Side-chain swaps in a minibinder against a DUF3291 protein

The target was a DUF3291 domain-containing protein.

Target sequence: MPTAVRFAPWKPGPAGRPADGDGEVVVSVTEFTPHRPWAAACVHVAGLALRRTWQDVDGAIGLWLWTTTDLPRPRSGSVSVWRDEKDLLGFVTRPDHRRVVRAYRHRGAMRSTAWRTGHFDPDATQETARPLLTGRTPWPRPAGTRP

Starting binder: VDDLDFFNSPAFAALVRLFERFDDDDDDDETAIPLFELFLRLLDAAFEDDPFNFDSVFRNADDPGSIDSFIYTIILQFLYYILRRRRRRRRR

In silico complex, binder last:
């Protein structure tokens, strides 16, 4: 059975879209895969708390939270859109974000990928991400292959 | 409670500890109801400015673009976890 994905509604951030959609943006996709099912519940709460505050995240254009619907260990995460890569890196290094990562790095696997796109369309962005989220498309290999 | 302080809150820390106790304890059905209640309270606190309206969540469960359907999915995932644990319990 194919894995279905549920998105929370778009939450706009303080950065505006490019005026005519022609400006380049950065799309970031993150995934948490819990070691134990309860970790998914905790991450869902953390994600909603972050979404509630999204208007305070400098450089953020917007955010979707997502979860797979499969059981017993639903994967979850975010699709976020940024004015540029510097703003994304600024968010990743915020102390509150680092605290969340430290709290959950031992309770599941985290992965992320990002890309640039020259024309931002929310529906197209969701549909580009969906194959990654459903497992139809492999995620890019982590940097620093170990041999 | 301001949004950045949510992750430092005693309630969030208590949720994590209660989940860990429930997951590790093979004979603690007594924890399931308080765990579900705490989960719902924290979910409500993390949600927008309005409290949960469970009637709305259930009414809109089939609307895939709504926040209500997302919340419904999360609640079902938690209930499945609780019920699966009870079925796998080793108590007599």
């Amino acid at each position: 059975m194919p894995t279905a994905v549920r998105f929370a509604p778009w939450k706009p951030g303080p950065a505006g879209r490019p005026a005519d959609g022609d400006g380049e943006v950065v799309v970031s996709v993150t995934e948490f895969t819990p070691h134990r099912p309860w970790a998914a519940a905790c991450v869902h709460v953390a994600g909603l708390a972050l979404r509630r505050t999204w208007q305070d995240v400098d450089g953020a254009i917007g955010l979707w939270l997502w979860t797979t619907t499969d059981l017993p260990r639903p994967r979850s995460g975010s699709v976020s859109v940024w004015r540029d890569e510097k703003d994304l890196l600024g968010f990743v290094t915020r102390p509150d974000h680092r605290r969340v990562v430290r709290a959950y790095r031992h309770r599941g696997a985290m992965r992320s990928t990002a890309w640039r796109t020259g024309h931002f369309d929310p529906d197209a962005t969701q549909e580009t991400a969906r194959p990654l989220l459903t497992g139809r498309t492999p995620w890019p290999r982590p940097a620093g292959t170990r041999p | 409670v301001d949004d950045l302080d949510f992750f430092n809150s005693p309630a969030f820390a208590a949720l994590v500890r209660l989940f860990e106790r429930f997951d590790d304890d093979d004979d603690d059905d007594e924890t399931a109801i308080p765990l579900f209640e705490l989960f719902l309270r924290l979910l409500d606190a993390a949600f927008e400015d309005d409290p949960f309206n469970f009637d709305s969540v259930f009414r809109n469960a089939d609307d895939p673009g709504s926040i209500d359907s997302f919340i419904y999915t999360i609640i079902l995932q938690f209930l499945y976890y609780i019920l699966r644990r009870r079925r796998r319990r080793r108590r007599r």

All structures and effects were computed by comparing predicted interfaces, and none was measured.

The first mutant combined P64V and F70A. Its predicted affinity stood far below that of the starting binder, which remained the reference. Binder P64, in a loop, had only grazed target R6, whereas F70, in helix 5, had rested against target R6, A8, L48, L65, W66 and T67. The mutant could not be placed reliably. Losing the broad aromatic ring was the likelier cause, although the swaps were not separated.

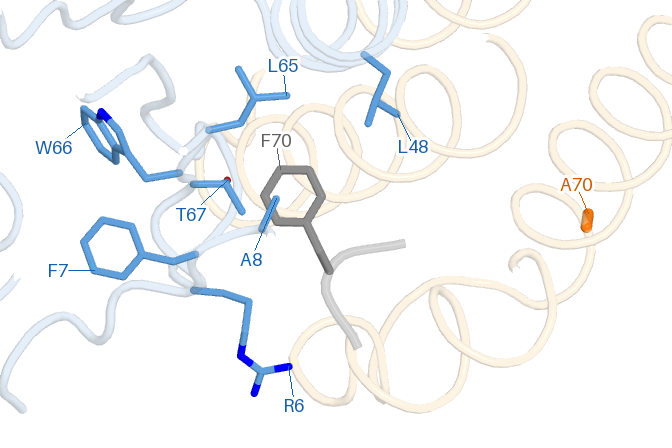
F70A laid onto the earlier pose near target R6, L48, L65 and W66, with the old side chain gray, the new one orange and target residues blue. Throughout, dashed lines are the polar contacts of just the one model drawn; a bond that most other predictions lack is treated as absent in the text.

The D3T and R84I mutant was set against the reference, and its predicted binding was about the same. In the binder's opening loop, T3 touched target T53, where aspartate had made no lasting contact. Position 84, in helix 5, only brushed target P72 with either side chain. Neither swap was kept.

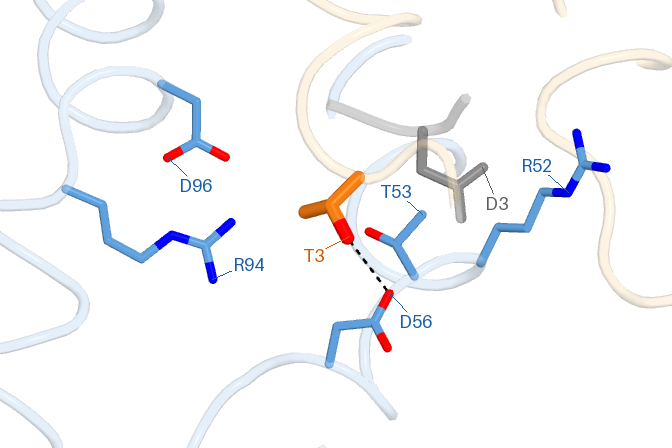
D3T with target T53, R94 and D96.

The binder was next altered by N8D, and its modelled grip stayed much as it was. In helix 1, a glancing contact with target R99 became a salt bridge. Exposed charge pairs must compete with water, which may explain why this one earned nothing. N8 was retained.

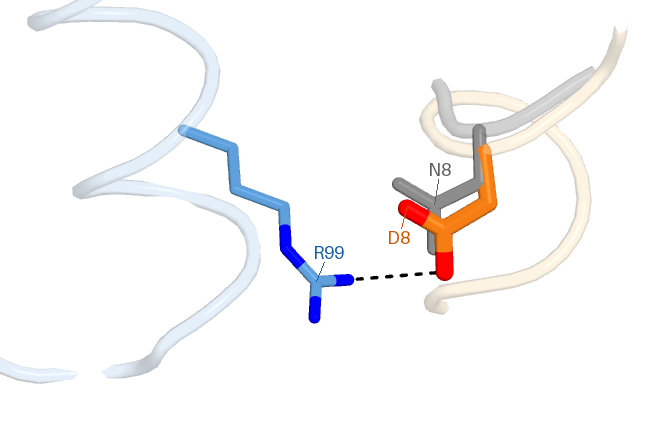
N8D with target R99.

Predicted affinity after F6M and D23N stood about level with the reference, and neither was adopted. In helix 1, M6 kept the contact with target A49 but lost V45. In helix 2, neutral N23 gave up a salt bridge to target R36 and a hydrogen bond to W38. New contacts from binder F12, L15 and F22 may have compensated.

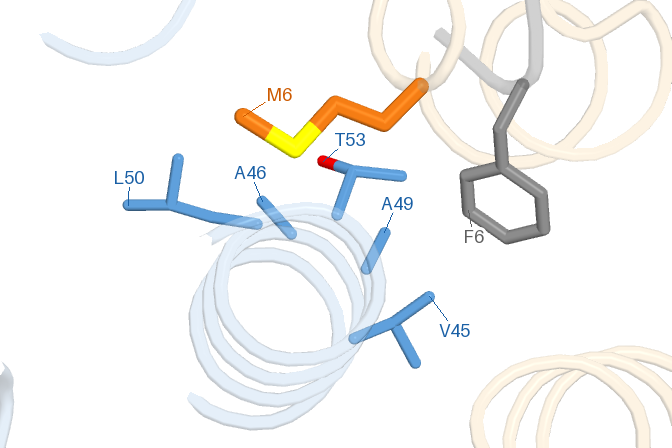
F6M with target V45, A46 and A49.

The S66M mutant was compared with the reference, and its computed binding was far inferior, so it was dropped. Binder S66, in the loop before helix 5, had only skimmed target F7 and P9, yet methionine left no trustworthy model of the complex. Those faint contacts did not explain the loss. Perhaps the loop needed a small or polar residue to hold its shape.

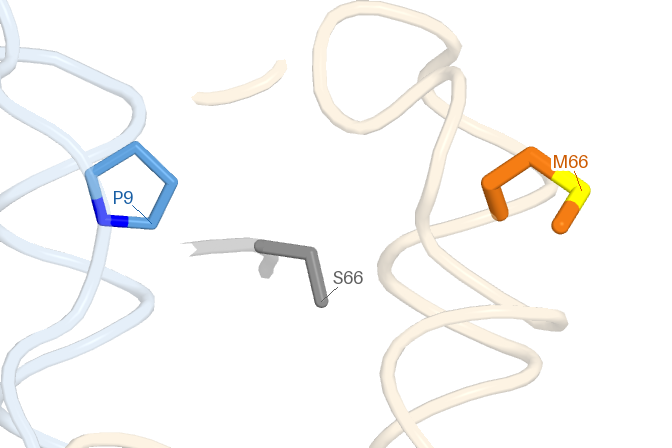
S66M laid onto the earlier pose near target P9.

The swaps L43I and Y81W came next. The predicted grip tightened, and this mutant became the reference. In helix 3, position 43 moved from target V45 to L48, while its neighbour L42 took up V45. In helix 5, W81 met target P37 and W38 as tyrosine had, with a larger ring that plausibly covered them better. Binder D49 also gained a salt bridge to target R52. Neither swap could be credited alone.

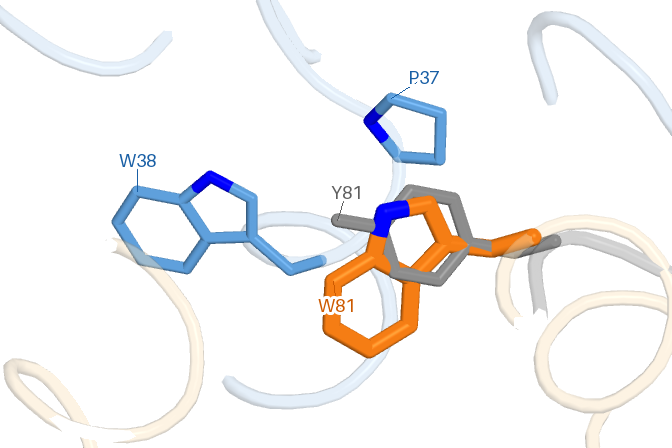
Y81W with target P37 and W38.

Predicted affinity after F7M stood above that of the reference, and the swap was carried forward. Binder F7, in helix 1, had been touching only target A46, while methionine also reached V100 and Y104. Its flexible chain probably fitted between these helical residues better than a rigid ring. Nearby, binder D3 gained a hydrogen bond to target T53 and a salt bridge to R94.

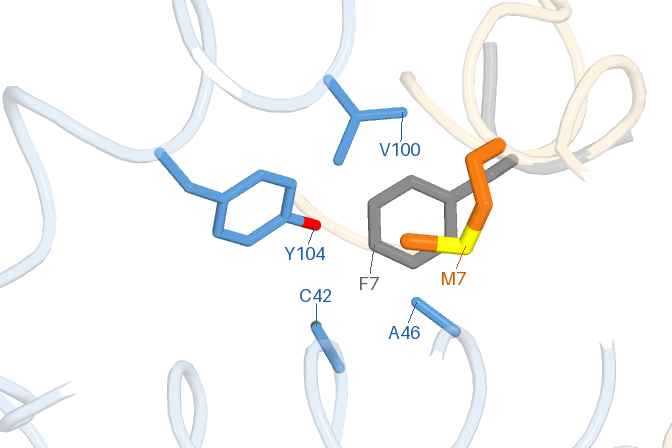
F7M with target A46, V100 and Y104.

The L4E and A13K mutant was set against this reference, and its modelled binding was far inferior. Binder L4, in helix 1, had nestled among target A46, D96, H97 and V100. Glutamate kept only D96, bringing negative charges together. Position 13, in helix 2, made no regular contact either way, so suspicion fell mainly on L4E. Both were discarded.

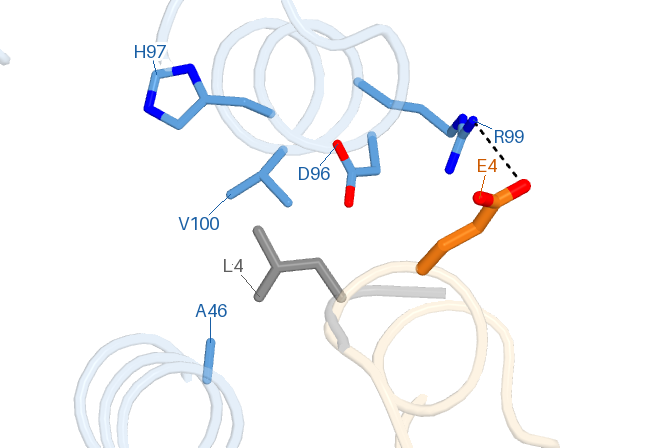
L4E with target A46, D96, H97 and V100.

The binder was altered by F6W and A45G. Its predicted grip loosened, and the reference stood. Binder W6 retained target A49 but not V45, while position 45, in helix 3, lost its backbone hydrogen bond to target R52. Glycine tends to destabilize helices, and the bulky tryptophan may have fitted poorly. Losing V45 alone seemed insufficient, since the F6M mutant had done so without a net penalty.

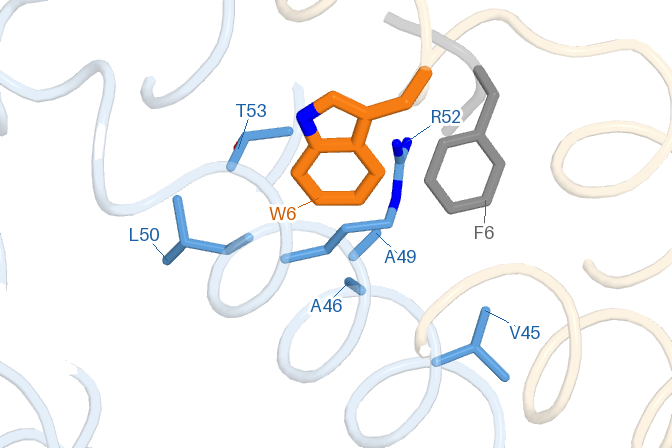
F6W with target V45, A46 and A49.

Computed affinity after L4F and F78Y stood far below the reference, and both were rejected. Binder F4 reached target L50 and F91 but abandoned A46, H97 and V100. In helix 5, Y78 lost the contact that phenylalanine had made with target A41. Either could have been responsible, but both replacements of L4 had now lost the same contacts, suggesting that leucine's shape mattered as well as its hydrophobicity.

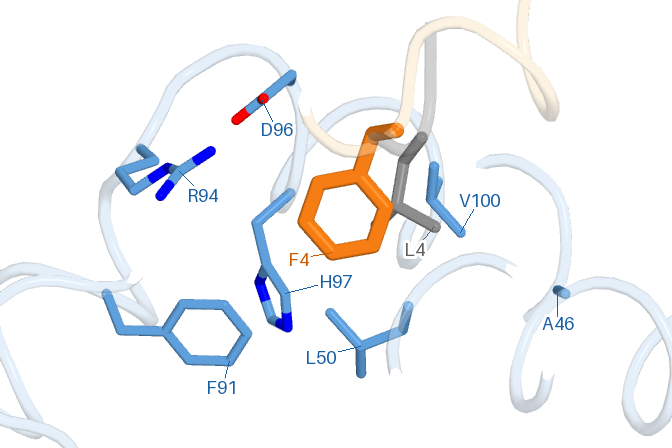
L4F with target A46, L50, F91, H97 and V100.

The I74H mutant was weighed against the reference, and its predicted binding was far inferior. Binder I74, in helix 5, had leaned on target H44. Histidine kept that contact, added a hydrogen bond to it and reached target T67. The extra contacts did not account for the result, but burying a polar ring in place of isoleucine may have cost more than the bond repaid. I74 stayed.

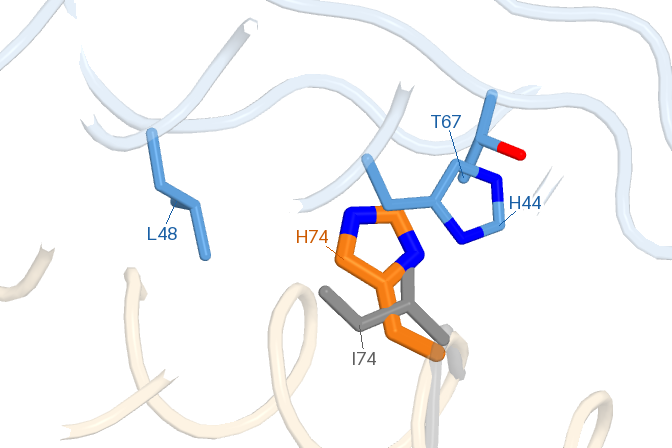
I74H with target H44, L48 and T67.

The binder then received E48Q and T73H. Its modelled grip loosened greatly, and neither swap survived. In the loop after helix 3, Q48 lost the salt bridges to target K11 and R51. In helix 5, H73 still hydrogen-bonded to target R6 but no longer lay against T67 and T69. Either the lost charge or a ring too large for threonine's place could have been at fault.

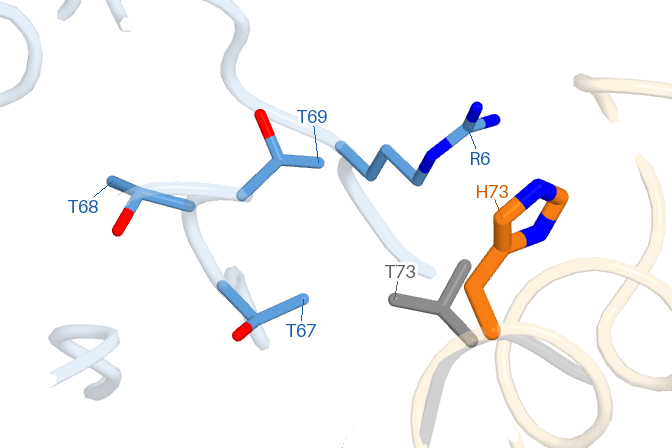
T73H with target R6, T67 and T69.

Predicted affinity after D5Y and T73K stood far below the reference, which was retained. Binder D5, in helix 1, had formed a salt bridge with target R99, and T73 had hydrogen-bonded to target R6. No dependable arrangement emerged for the mutant. Tyrosine removed a complementary charge, and lysine would have put a positive charge beside an arginine, so both swaps were suspect.

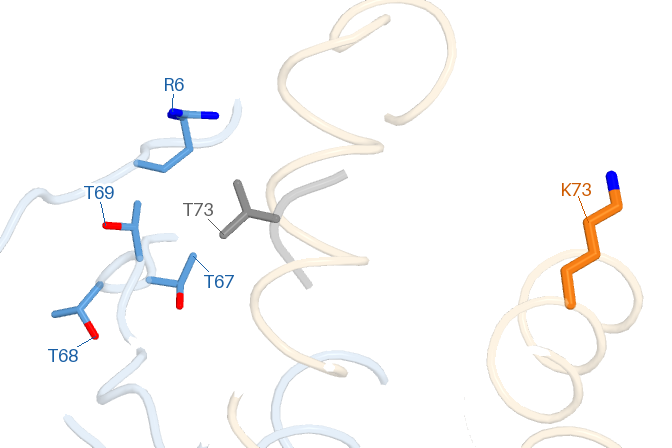
T73K laid onto the earlier pose near target R6, T67 and T69.

The D3E and F47Y mutant was set against the reference, and its computed binding was far inferior, so it was set aside. The binder shifted on the target, and E3 lost the contacts with target L50, T53 and R94. Position 47, in helix 3, lost its faint touch on target L48 and R52. Glutamate may have been too long, or tyrosine's hydroxyl may have disturbed the binder's fold.

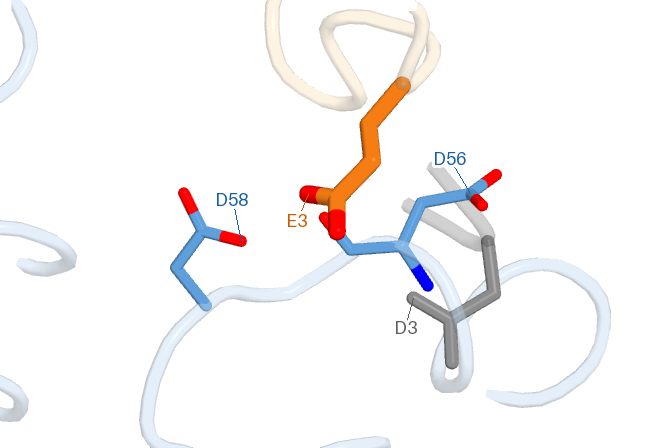
D3E with target D56 and D58, the old binder laid onto the new pose.

The binder was altered by E48G and D63N. Its predicted grip tightened, and the mutant became the reference. G48 gave up the salt bridges to target K11 and R51, while N63, also in a loop, stayed out of steady contact. The backbone hydrogen bond to target R52 passed from binder A45 to A46. Glycine may have let the loop relax, though D63N could also have contributed. The salt bridges appeared dispensable, which made T73H the likelier culprit in the E48Q and T73H mutant.

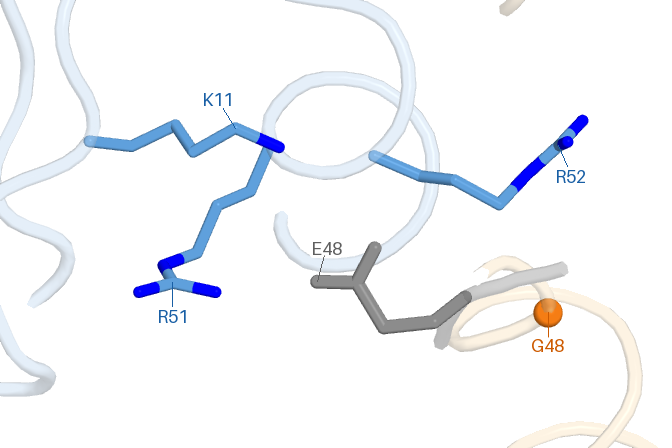
E48G with target K11, R51 and R52.

Predicted affinity after I74H, now made in this background, stood far below the reference. Binder H74 again hydrogen-bonded to target H44 and touched T67. The repeated loss supported the inference that this position preferred a nonpolar side chain, and I74 was kept.

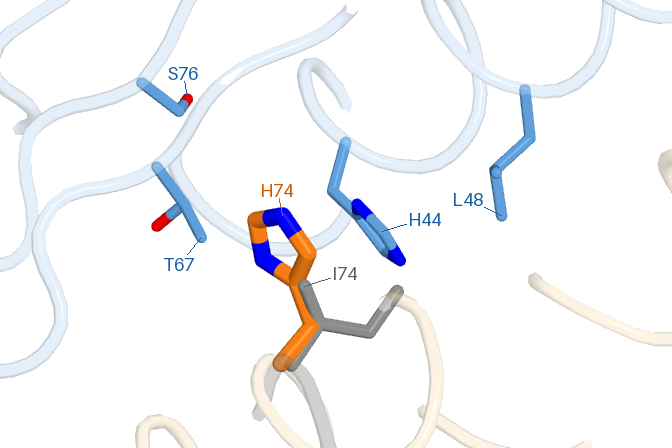
I74H with target H44, L48, T67 and S76.

The best design overall carried F7M, L43I, E48G, D63N and Y81W. It was predicted to bind far better than the starting binder, with a confidently modelled interface.

Final binder: VDDLDFMNSPAFAALVRLFERFDDDDDDDETAIPLFELFLRLIDAAFGDDPFNFDSVFRNADNPGSIDSFIYTIILQFLYWILRRRRRRRRR

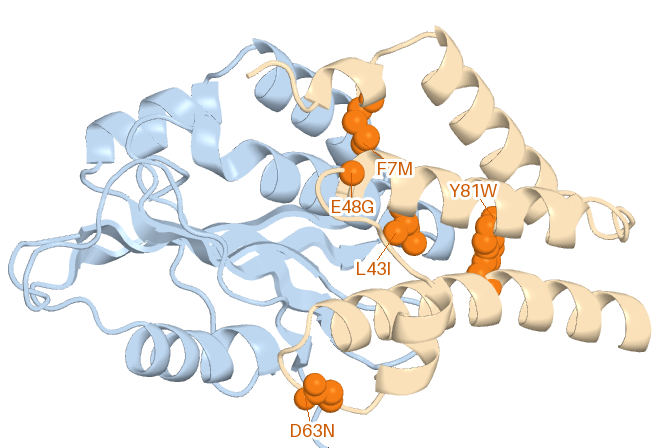
The final complex, with the target pale blue, the binder pale orange and side chains that differ from the start as orange spheres.

For this target, the predictions favored well-fitted nonpolar side chains. In binder helix 1, they favored leucine at 4 and flexible methionine at 7, against target A46 and V100. In helix 5, they favored aromatic F70 against target L65 and W66, aliphatic I74 against H44, and small, polar T73 beside R6. W81, over target P37 and W38, was favored together with I43 against L48, as was the loop pair G48 and N63. Binder F19, F39 and Q77 also held the modelled interface but were never varied.

The clearest changes to avoid were histidine at binder position 74 and methionine at 66, each tested alone. Paired swaps also argued against shrinking F70, placing an acid or a ring at 4, enlarging T73 and lengthening D3. Salt bridges at binder positions 8, 23 and 48 appeared optional, and an added polar bond was no guarantee of better predicted binding.